# A nanobody against an RsbRD N-terminal domain

A phenylalanine sits in a loop of this target, next to helices bearing both nonpolar and polar side chains. The target is the RsbT co-antagonist protein RsbRD N-terminal domain-containing protein from Desulfovibrionales, possibly just one domain of it.

Target: MELQKFLTDNHHAICAQWAEAIIKTYPEEGAKFFSGSSNQFANPVGHTFRNNVERIYKILLSQADVAECSTDLDGILRIRAVQGFAPSVALSFLPALKEIVRRQLEKAYPAEQPDSMLYDWNTRVDRLTMLGFDLYMNCRELLWKQKANQLYSRTHKLLERANLLKDEEVAG

Starting nanobody (VHH): QVQLVESGGGLVQAGGSLRLSCAASGSILFILNMGWYRQAPGKQRELVAAINFDGDIYYADSVKGRFTLSRDNAKNTVYLQMNSLKPEDTAVYYCNVIGPGIYWGQGTQVTVSS

Folding the sequences together gives this model.
């Protein structure tokens, strides 16, 4: 049994389960919405989850550096950062790929020991998870910076009304 | 928190033109789609046109060739140029922005008289 052939032959099933791992982190109503309409213009969040994991999976199957996943992974993680997920929840779908693949191998080949076959694959997924952490933190830092700028602008206006600011002007 | 400001509706004769605009402001770090829905009296709200992050544009079949959606990324604004207007285009037009959440404008009335 060749792992590369298995991963290629089963990519639709694996990617469907991988997108579902993202959607399952949402409350029931959100999960139903993102599982709904296939029209990307009516349900772009669900479309992004499904489409981007497909593209990431193809890169993982290639010999390319996992850094090539950055654009597609960032598209997912920006959504989750703005939605305010804790990092462990927002990133949980990345290590979940290891379990998804392991379960698919165990189902297809119950007599084999899949862990030894998966070492290099799991190492690639771990590198992807570390990339995801970096991208998620960048998204959170940008959001924090935006909130800090909004607070600064509001506080500056309040202090101007109270005549408590020095002569310096701050663009809001 | 995304705020939407719509403009450009009004009364026009059949065959005429209108241009709708919708400016998005606020926490707009990530916008997946911007576009327009419409709702005629007694009908359900329908998607008219939308542009995604990649610049792909969708048009409903009923407006293809007559309506043109465009976007100014610097202003986070979409425009809907509506030409060859028909009485059946009469509706309230809603700006829609989709990102982490779904945001709607207050609606602008378009009335096409025969």
């Amino acid at each position: 049994m060749e792992l590369q052939k298995f991963l290629t032959d089963n990519h639709h099933a694996i990617c469907a389960q991988w997108a579902e791992a993202i959607i399952k982190t949402y409350p029931e109503e959100g999960a139903k919405f993102f599982s709904g309409s296939s029209n990307q213009f009516a349900n772009p969040v669900g479309h992004t989850f499904r489409n981007n994991v497909e593209r990431i999976y193809k890169i993982l199957l290639s010999q390319a550096d996992v850094a090539e996943c950055s654009t597609d992974l960032d598209g997912i993680l920006r959504i989750r950062a703005v939605q305010g997920f804790a990092p462990s929840v927002a990133l949980s779908f990345l290590p979940a790929l290891k379990e998804i693949v392991r379960r698919q191998l165990e189902k297809a080949y119950p007599a084999e020991q899949p862990d030894s076959m998966l070492y290099d694959w799991n190492t690639r997924v771990d590198r992807l998870t570390m990339l995801g952490f970096d991208l998620y933190m960048n998204c959170r830092e940008l959001l924090w910076k935006q909130k800090a700028n909004q607070l600064y602008s509001r506080t500056h206006k309040l202090l101007e009304r109270a005549n408590l600011l020095k002569d310096e002007e701050v663009a809001g | 928190q995304v705020q939407l400001v719509e403009s450009g509706g009004g009364l026009v004769q059949a065959g005429g033109s209108l241009r709708l605009s919708c400016a998005a402001s606020g926490s707009i770090l990530f916008i997946l789609n911007m576009g327009w829905y419409r709702q005629a009296p007694g009908k359900q709200r329908e998607l008219v046109a939308a542009i995604n992050f990649d610049g792909d544009i969708y048009y409903a079949d009923s407006v293809k060739g007559r309506f043109t959606l465009s976007r100014d990324n610097a202003k986070n604004t979409v425009y809907l140029q509506m030409n060859s207007l028909k009485p059946e285009d009469t509706a309230v037009y809603y700006c829609n922005v989709i990102g982490p959440g779904i945001y709607w404008g207050q609606g602008t009335q378009v009335t096409v008289s025969s």

All structures and binding outcomes here come from computation, not measurement. Numbering runs sequentially along each chain rather than following an antibody scheme. Each round mutates the running best and is compared with it. At first that is the starting nanobody, which has no reliable modelled placement on the target.

## Round 1: A50→M

In the model, A50→M in CDR2 makes the binder less sticky toward the target. Methionine is longer and more flexible than alanine, but neither version docks convincingly, so there are no contacts to explain the drop. The mutation is discarded.

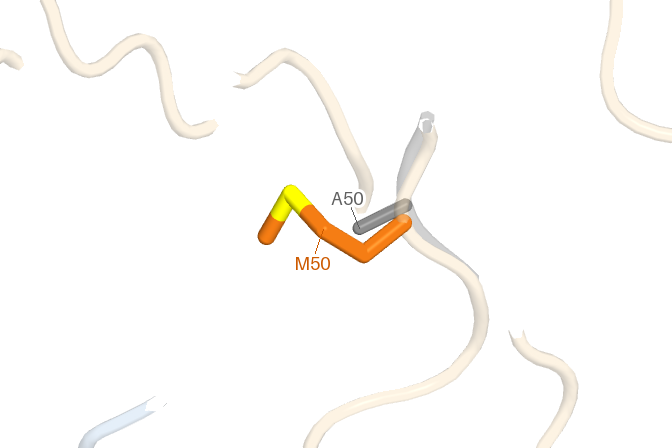
A50→M with no target residue near enough to draw and the old binder overlaid on the new pose; close-ups show old side chains in gray, new ones in orange and target residues in blue. Here and below, any dashes link polar atoms that lie close in one sampled model; a bond that most other predictions lack is treated as absent in the text.

## Round 2: N33→F

With N33→F in CDR1, recognition of the target is predicted to deteriorate. A large aromatic ring replaces a small polar amide, yet the binding mode stays uncertain and offers no explanation. N33 remains.

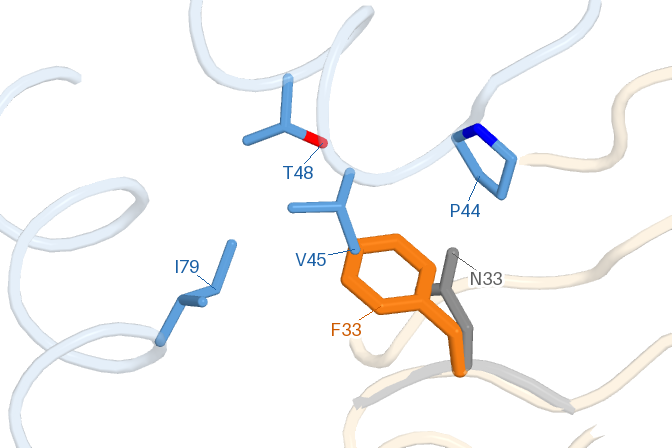
N33→F with target P44, V45, T48 and I79, the old binder overlaid on the new pose.

## Round 3: L32→P

The CDR1 mutant L32→P is classed as affinity-reducing in the prediction. Proline shortens the side chain and restricts the backbone, but without a trustworthy complex before or after, the cause is unknown. L32 stays.

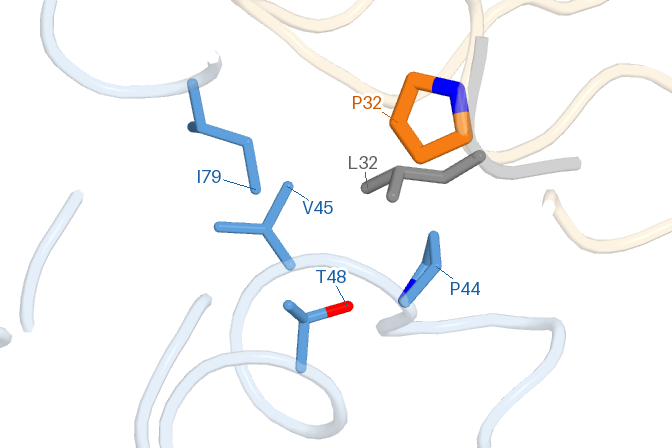
L32→P with target P44, V45, T48 and I79.

## Round 4: N33→T

The predicted effect of N33→T on affinity is highly beneficial. The binder now takes up a defined position, with T33 in CDR1 resting against target F41 and P44. Threonine's compact, branched side chain carries a methyl group that plausibly suits these nonpolar rings better than asparagine's amide, without the bulk of phenylalanine. This becomes the running best.

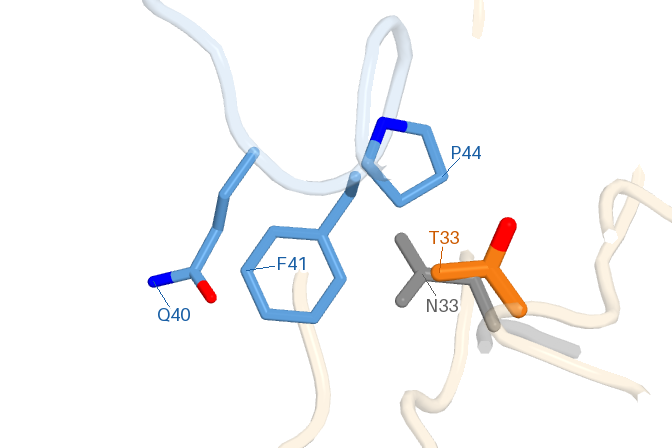
N33→T with target Q40, F41 and P44.

## Round 5: P100→D

Swap in P100→D and the nanobody ends up a weaker predicted binder. In CDR3, P100 lies against target I79 and V82, and its backbone hydrogen-bonds to Q83. Aspartate keeps only V82, which binder F30 now also reaches. Proline's rigid, nonpolar ring probably fits this helix better than a carboxylate, and it is retained.

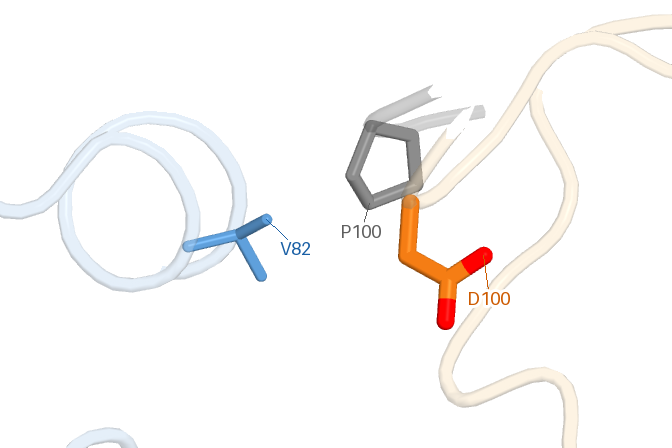
P100→D with target V82, the old binder overlaid on the new pose.

## Round 6: I28→L

I28→L in CDR1 leaves the modelled binder less sticky. Isoleucine has no lasting contact with the target, and leucine only grazes target Q146. Meanwhile binder F30 moves from target I79 to V82. The changed branching may nudge the loop, though the contacts give no clear cause. I28 is kept.

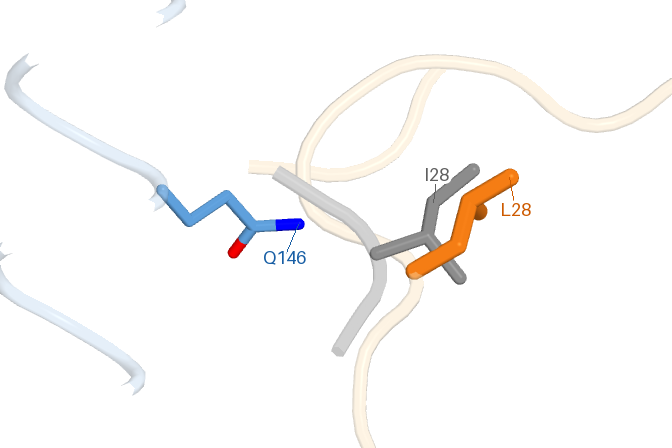
I28→L with target Q146.

## Round 7: G26→D

If G26→D is made, predicted recognition deteriorates sharply. Neither residue at this CDR1 position holds a contact with the target, and binder F30 again trades target I79 for V82. That hardly accounts for so large a loss; glycine may allow a loop shape that aspartate resists. G26 stays.

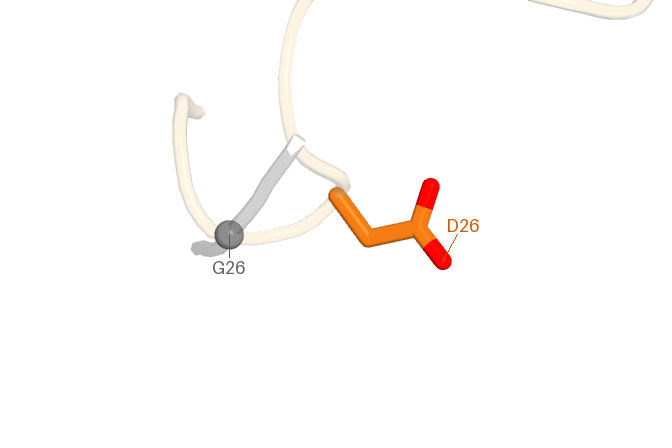
G26→D, with no target residue close enough to draw.

## Round 8: P100→E

P100→E is computed to be strongly affinity-reducing. Like aspartate, glutamate keeps target V82 but gives up I79 and the backbone hydrogen bond to Q83. Binder F30 gains V82, but binder L32 leaves target V45 and binder D56 leaves target F41. The flexible, charged replacement seems to unsettle the interface well beyond CDR3, and is rejected.

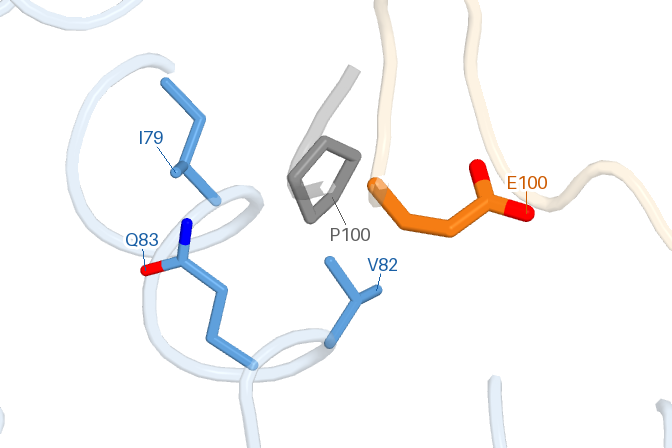
P100→E with target I79, V82 and Q83.

## Round 9: F30→Y

For F30→Y in CDR1, the expected effect on affinity is beneficial. Phenylalanine lies against target R78 and I79, while tyrosine lies against R78 and V82. A similar shift accompanies losses in earlier rounds, so it is unlikely to explain the gain alone. The hydroxyl may suit the polar surroundings of R78, although no hydrogen bond is seen. Y30 joins T33 in the running best.

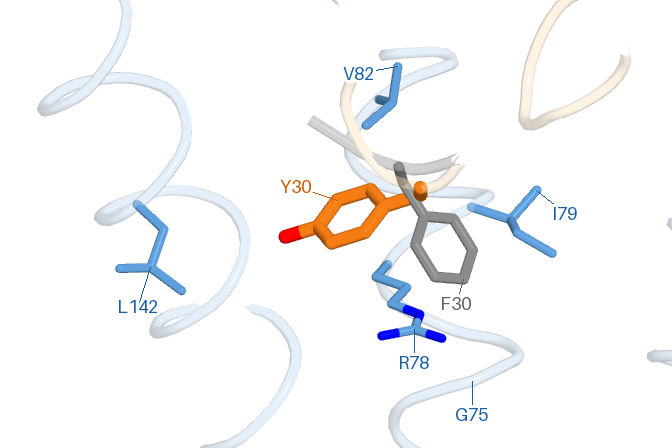
F30→Y with target G75, R78, I79, V82 and L142.

## Round 10: I98→T

Putting I98→T into CDR3 gives a much weaker predicted binder. Isoleucine covers target A42 and P44, whereas the smaller, more polar threonine reaches only P44. A hydrogen bond from binder T33 to the backbone of target F41 also disappears. Isoleucine's hydrophobic bulk appears to help seat this target loop, so I98 remains.

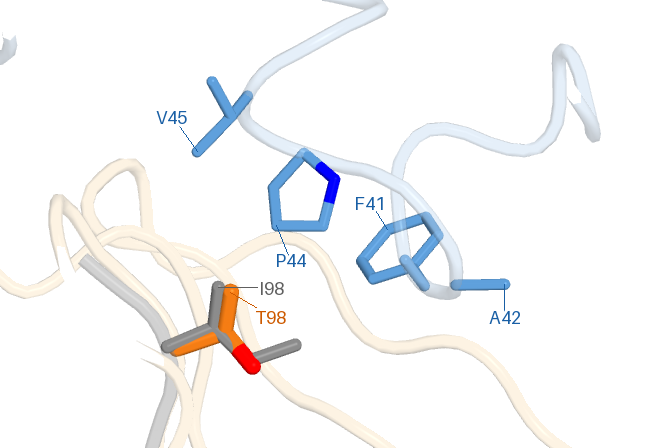
I98→T with target F41, A42, P44 and V45.

## Round 11: Y58→S

In the model, Y58→S renders the binder far less sticky. Y58 in CDR2 presses its ring against target F41; with serine, the complex no longer has a dependable arrangement. A side chain this short probably cannot replace the aromatic surface. Y58 is retained.

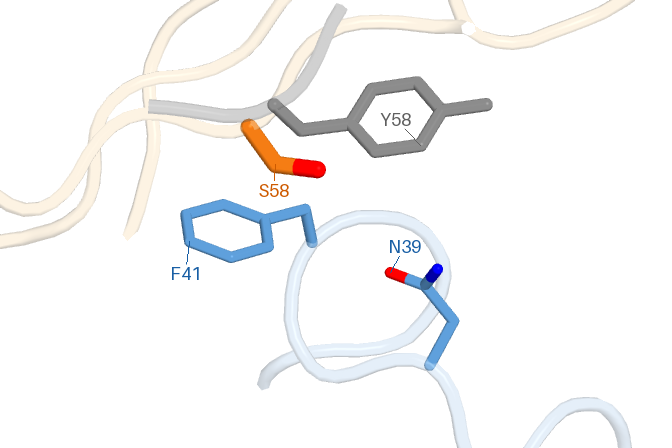
Y58→S with target N39 and F41.

## Round 12: F53→D

With F53→D in CDR2, recognition is expected to improve. Neither side chain makes a persistent target contact, and the only reported difference is that binder I102 loses touch with target F33. The contacts do not explain the gain, though aspartate may be more comfortable than phenylalanine at a position facing water. D53 is carried forward with Y30 and T33.

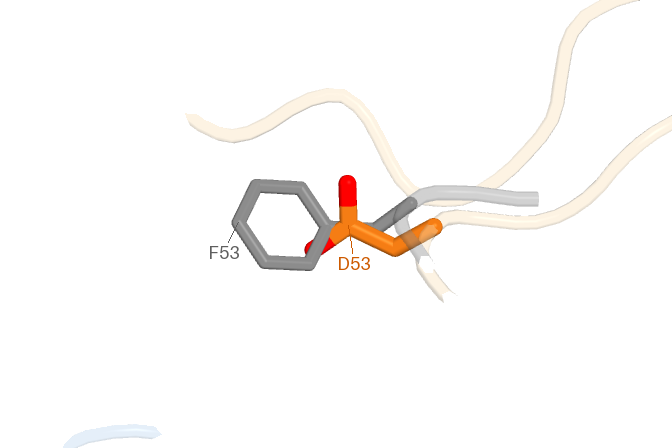
F53→D, with no target residue within drawing range.

## Round 13: Y30→D

The prediction classes Y30→D as affinity-reducing. Aspartate stays against target R78 and forms a salt bridge with it, but loses V82. Elsewhere in CDR1, L29 gains target L143 and L32 gains target I79. These additions do not compensate, which suggests that the ring's broad surface is worth more here than a charge pair. Y30 stays.

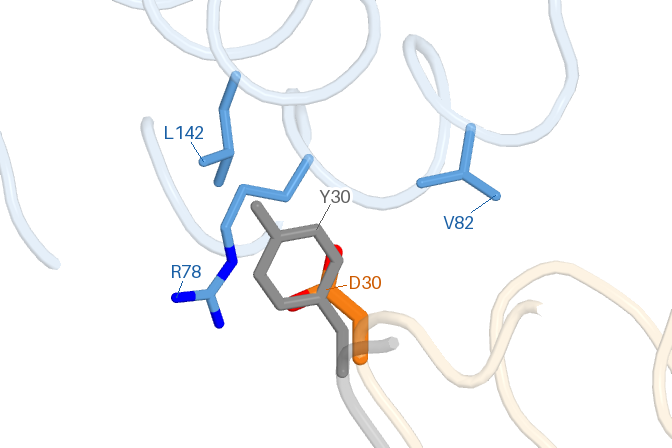
Y30→D with target R78, V82 and L142.

## Round 14: D54→E

D54→E has essentially no expected effect on affinity. This CDR2 position keeps its negative charge and has no stable target contact in either form. Binder L29 loses its contact with target Q146, at no apparent cost. The running best keeps D54.

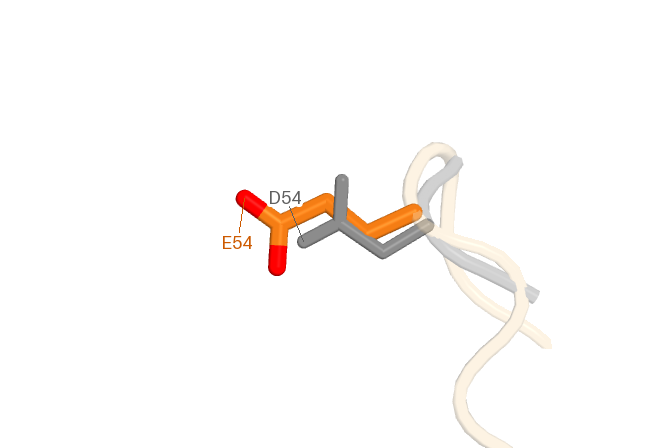
D54→E, with no target residue near enough to show.

## Round 15: T33→N

Swap T33→N back in and the nanobody becomes a far weaker predicted binder. Asparagine still hydrogen-bonds to the backbone of target F41, but loses threonine's close fit against F41 and P44. The hydrogen bond alone therefore seems insufficient, and nonpolar contact is the likelier source of threonine's advantage. T33 remains.

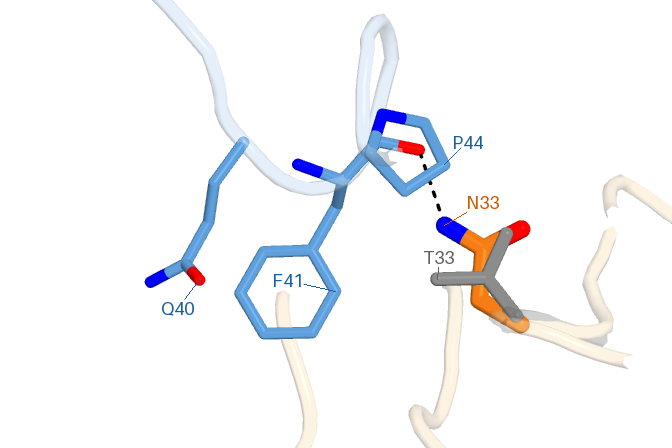
T33→N with target Q40, F41 and P44.

## Round 16: Y58→F

Y58→F leaves the modelled binder about as sticky as before. Phenylalanine meets target F41 just as tyrosine does. Taken with the serine result, this suggests that the ring matters and the hydroxyl is dispensable. With no clear gain, Y58 is kept.

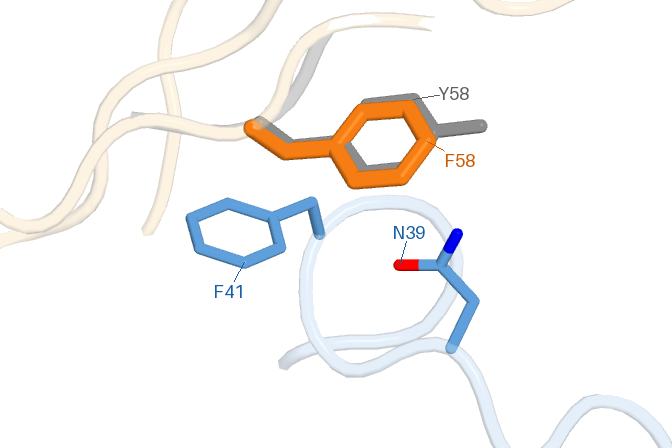
Y58→F with target N39 and F41.

## Round 17: P100→Y

Should P100→Y be made, recognition is predicted to deteriorate greatly. Tyrosine touches target V82 but loses I79 and the backbone hydrogen bond to Q83, as both acidic replacements do. Since an uncharged ring fares badly too, proline's shape and backbone constraint offer a better explanation than charge alone. P100 stays.

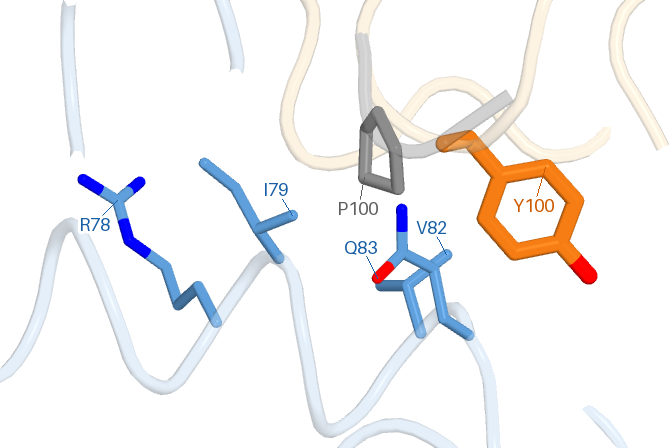
P100→Y with target R78, I79, V82 and Q83.

## The resulting design

The best design overall comes from round 12 and carries F30→Y + N33→T + F53→D. It is predicted to bind far better than the starting nanobody, and its interface is modelled with confidence.

Final nanobody: QVQLVESGGGLVQAGGSLRLSCAASGSILYILTMGWYRQAPGKQRELVAAINDDGDIYYADSVKGRFTLSRDNAKNTVYLQMNSLKPEDTAVYYCNVIGPGIYWGQGTQVTVSS

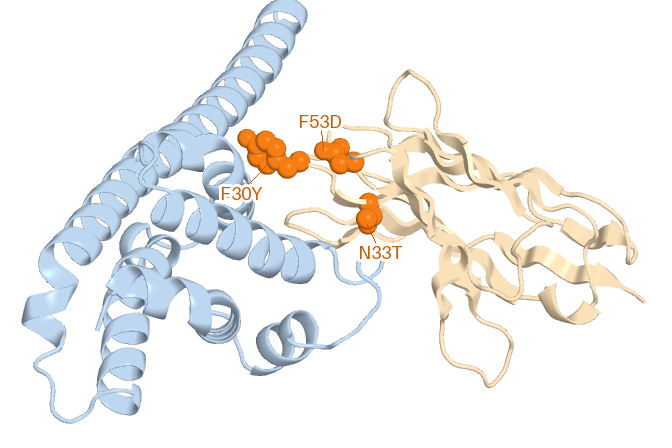
The whole final complex, with the target in pale blue, the binder in pale orange and side chains that differ from the start as orange spheres.

## What this target wants

The predictions favor a binder that surrounds target F41 and covers nearby P44. Binder T33, A50, N52, D56, Y58 and framework L47 gather around F41, while L32, T33 and I98 meet P44. Position 33 does best with compact threonine, which combines nonpolar contact with a hydrogen bond to the target backbone. Position 58 calls for an aromatic ring, either tyrosine or phenylalanine, and position 98 prefers hydrophobic isoleucine to threonine.

On the helix bearing target R78, I79, V82 and Q83, the predictions favor tyrosine at binder position 30 and proline at 100, with L29 also lying against V82. Away from direct contact, aspartate is preferred to phenylalanine at 53, either acidic residue serves at 54, and G26 and I28 are best left alone.

The models argue against replacing P100 with an acidic or bulky residue, putting small polar side chains at 58 or 98, and placing asparagine or phenylalanine at 33. They also discourage trading the ring at 30 for a salt bridge: at this site, predicted binding appears to depend more on close nonpolar fit than on added charge pairing.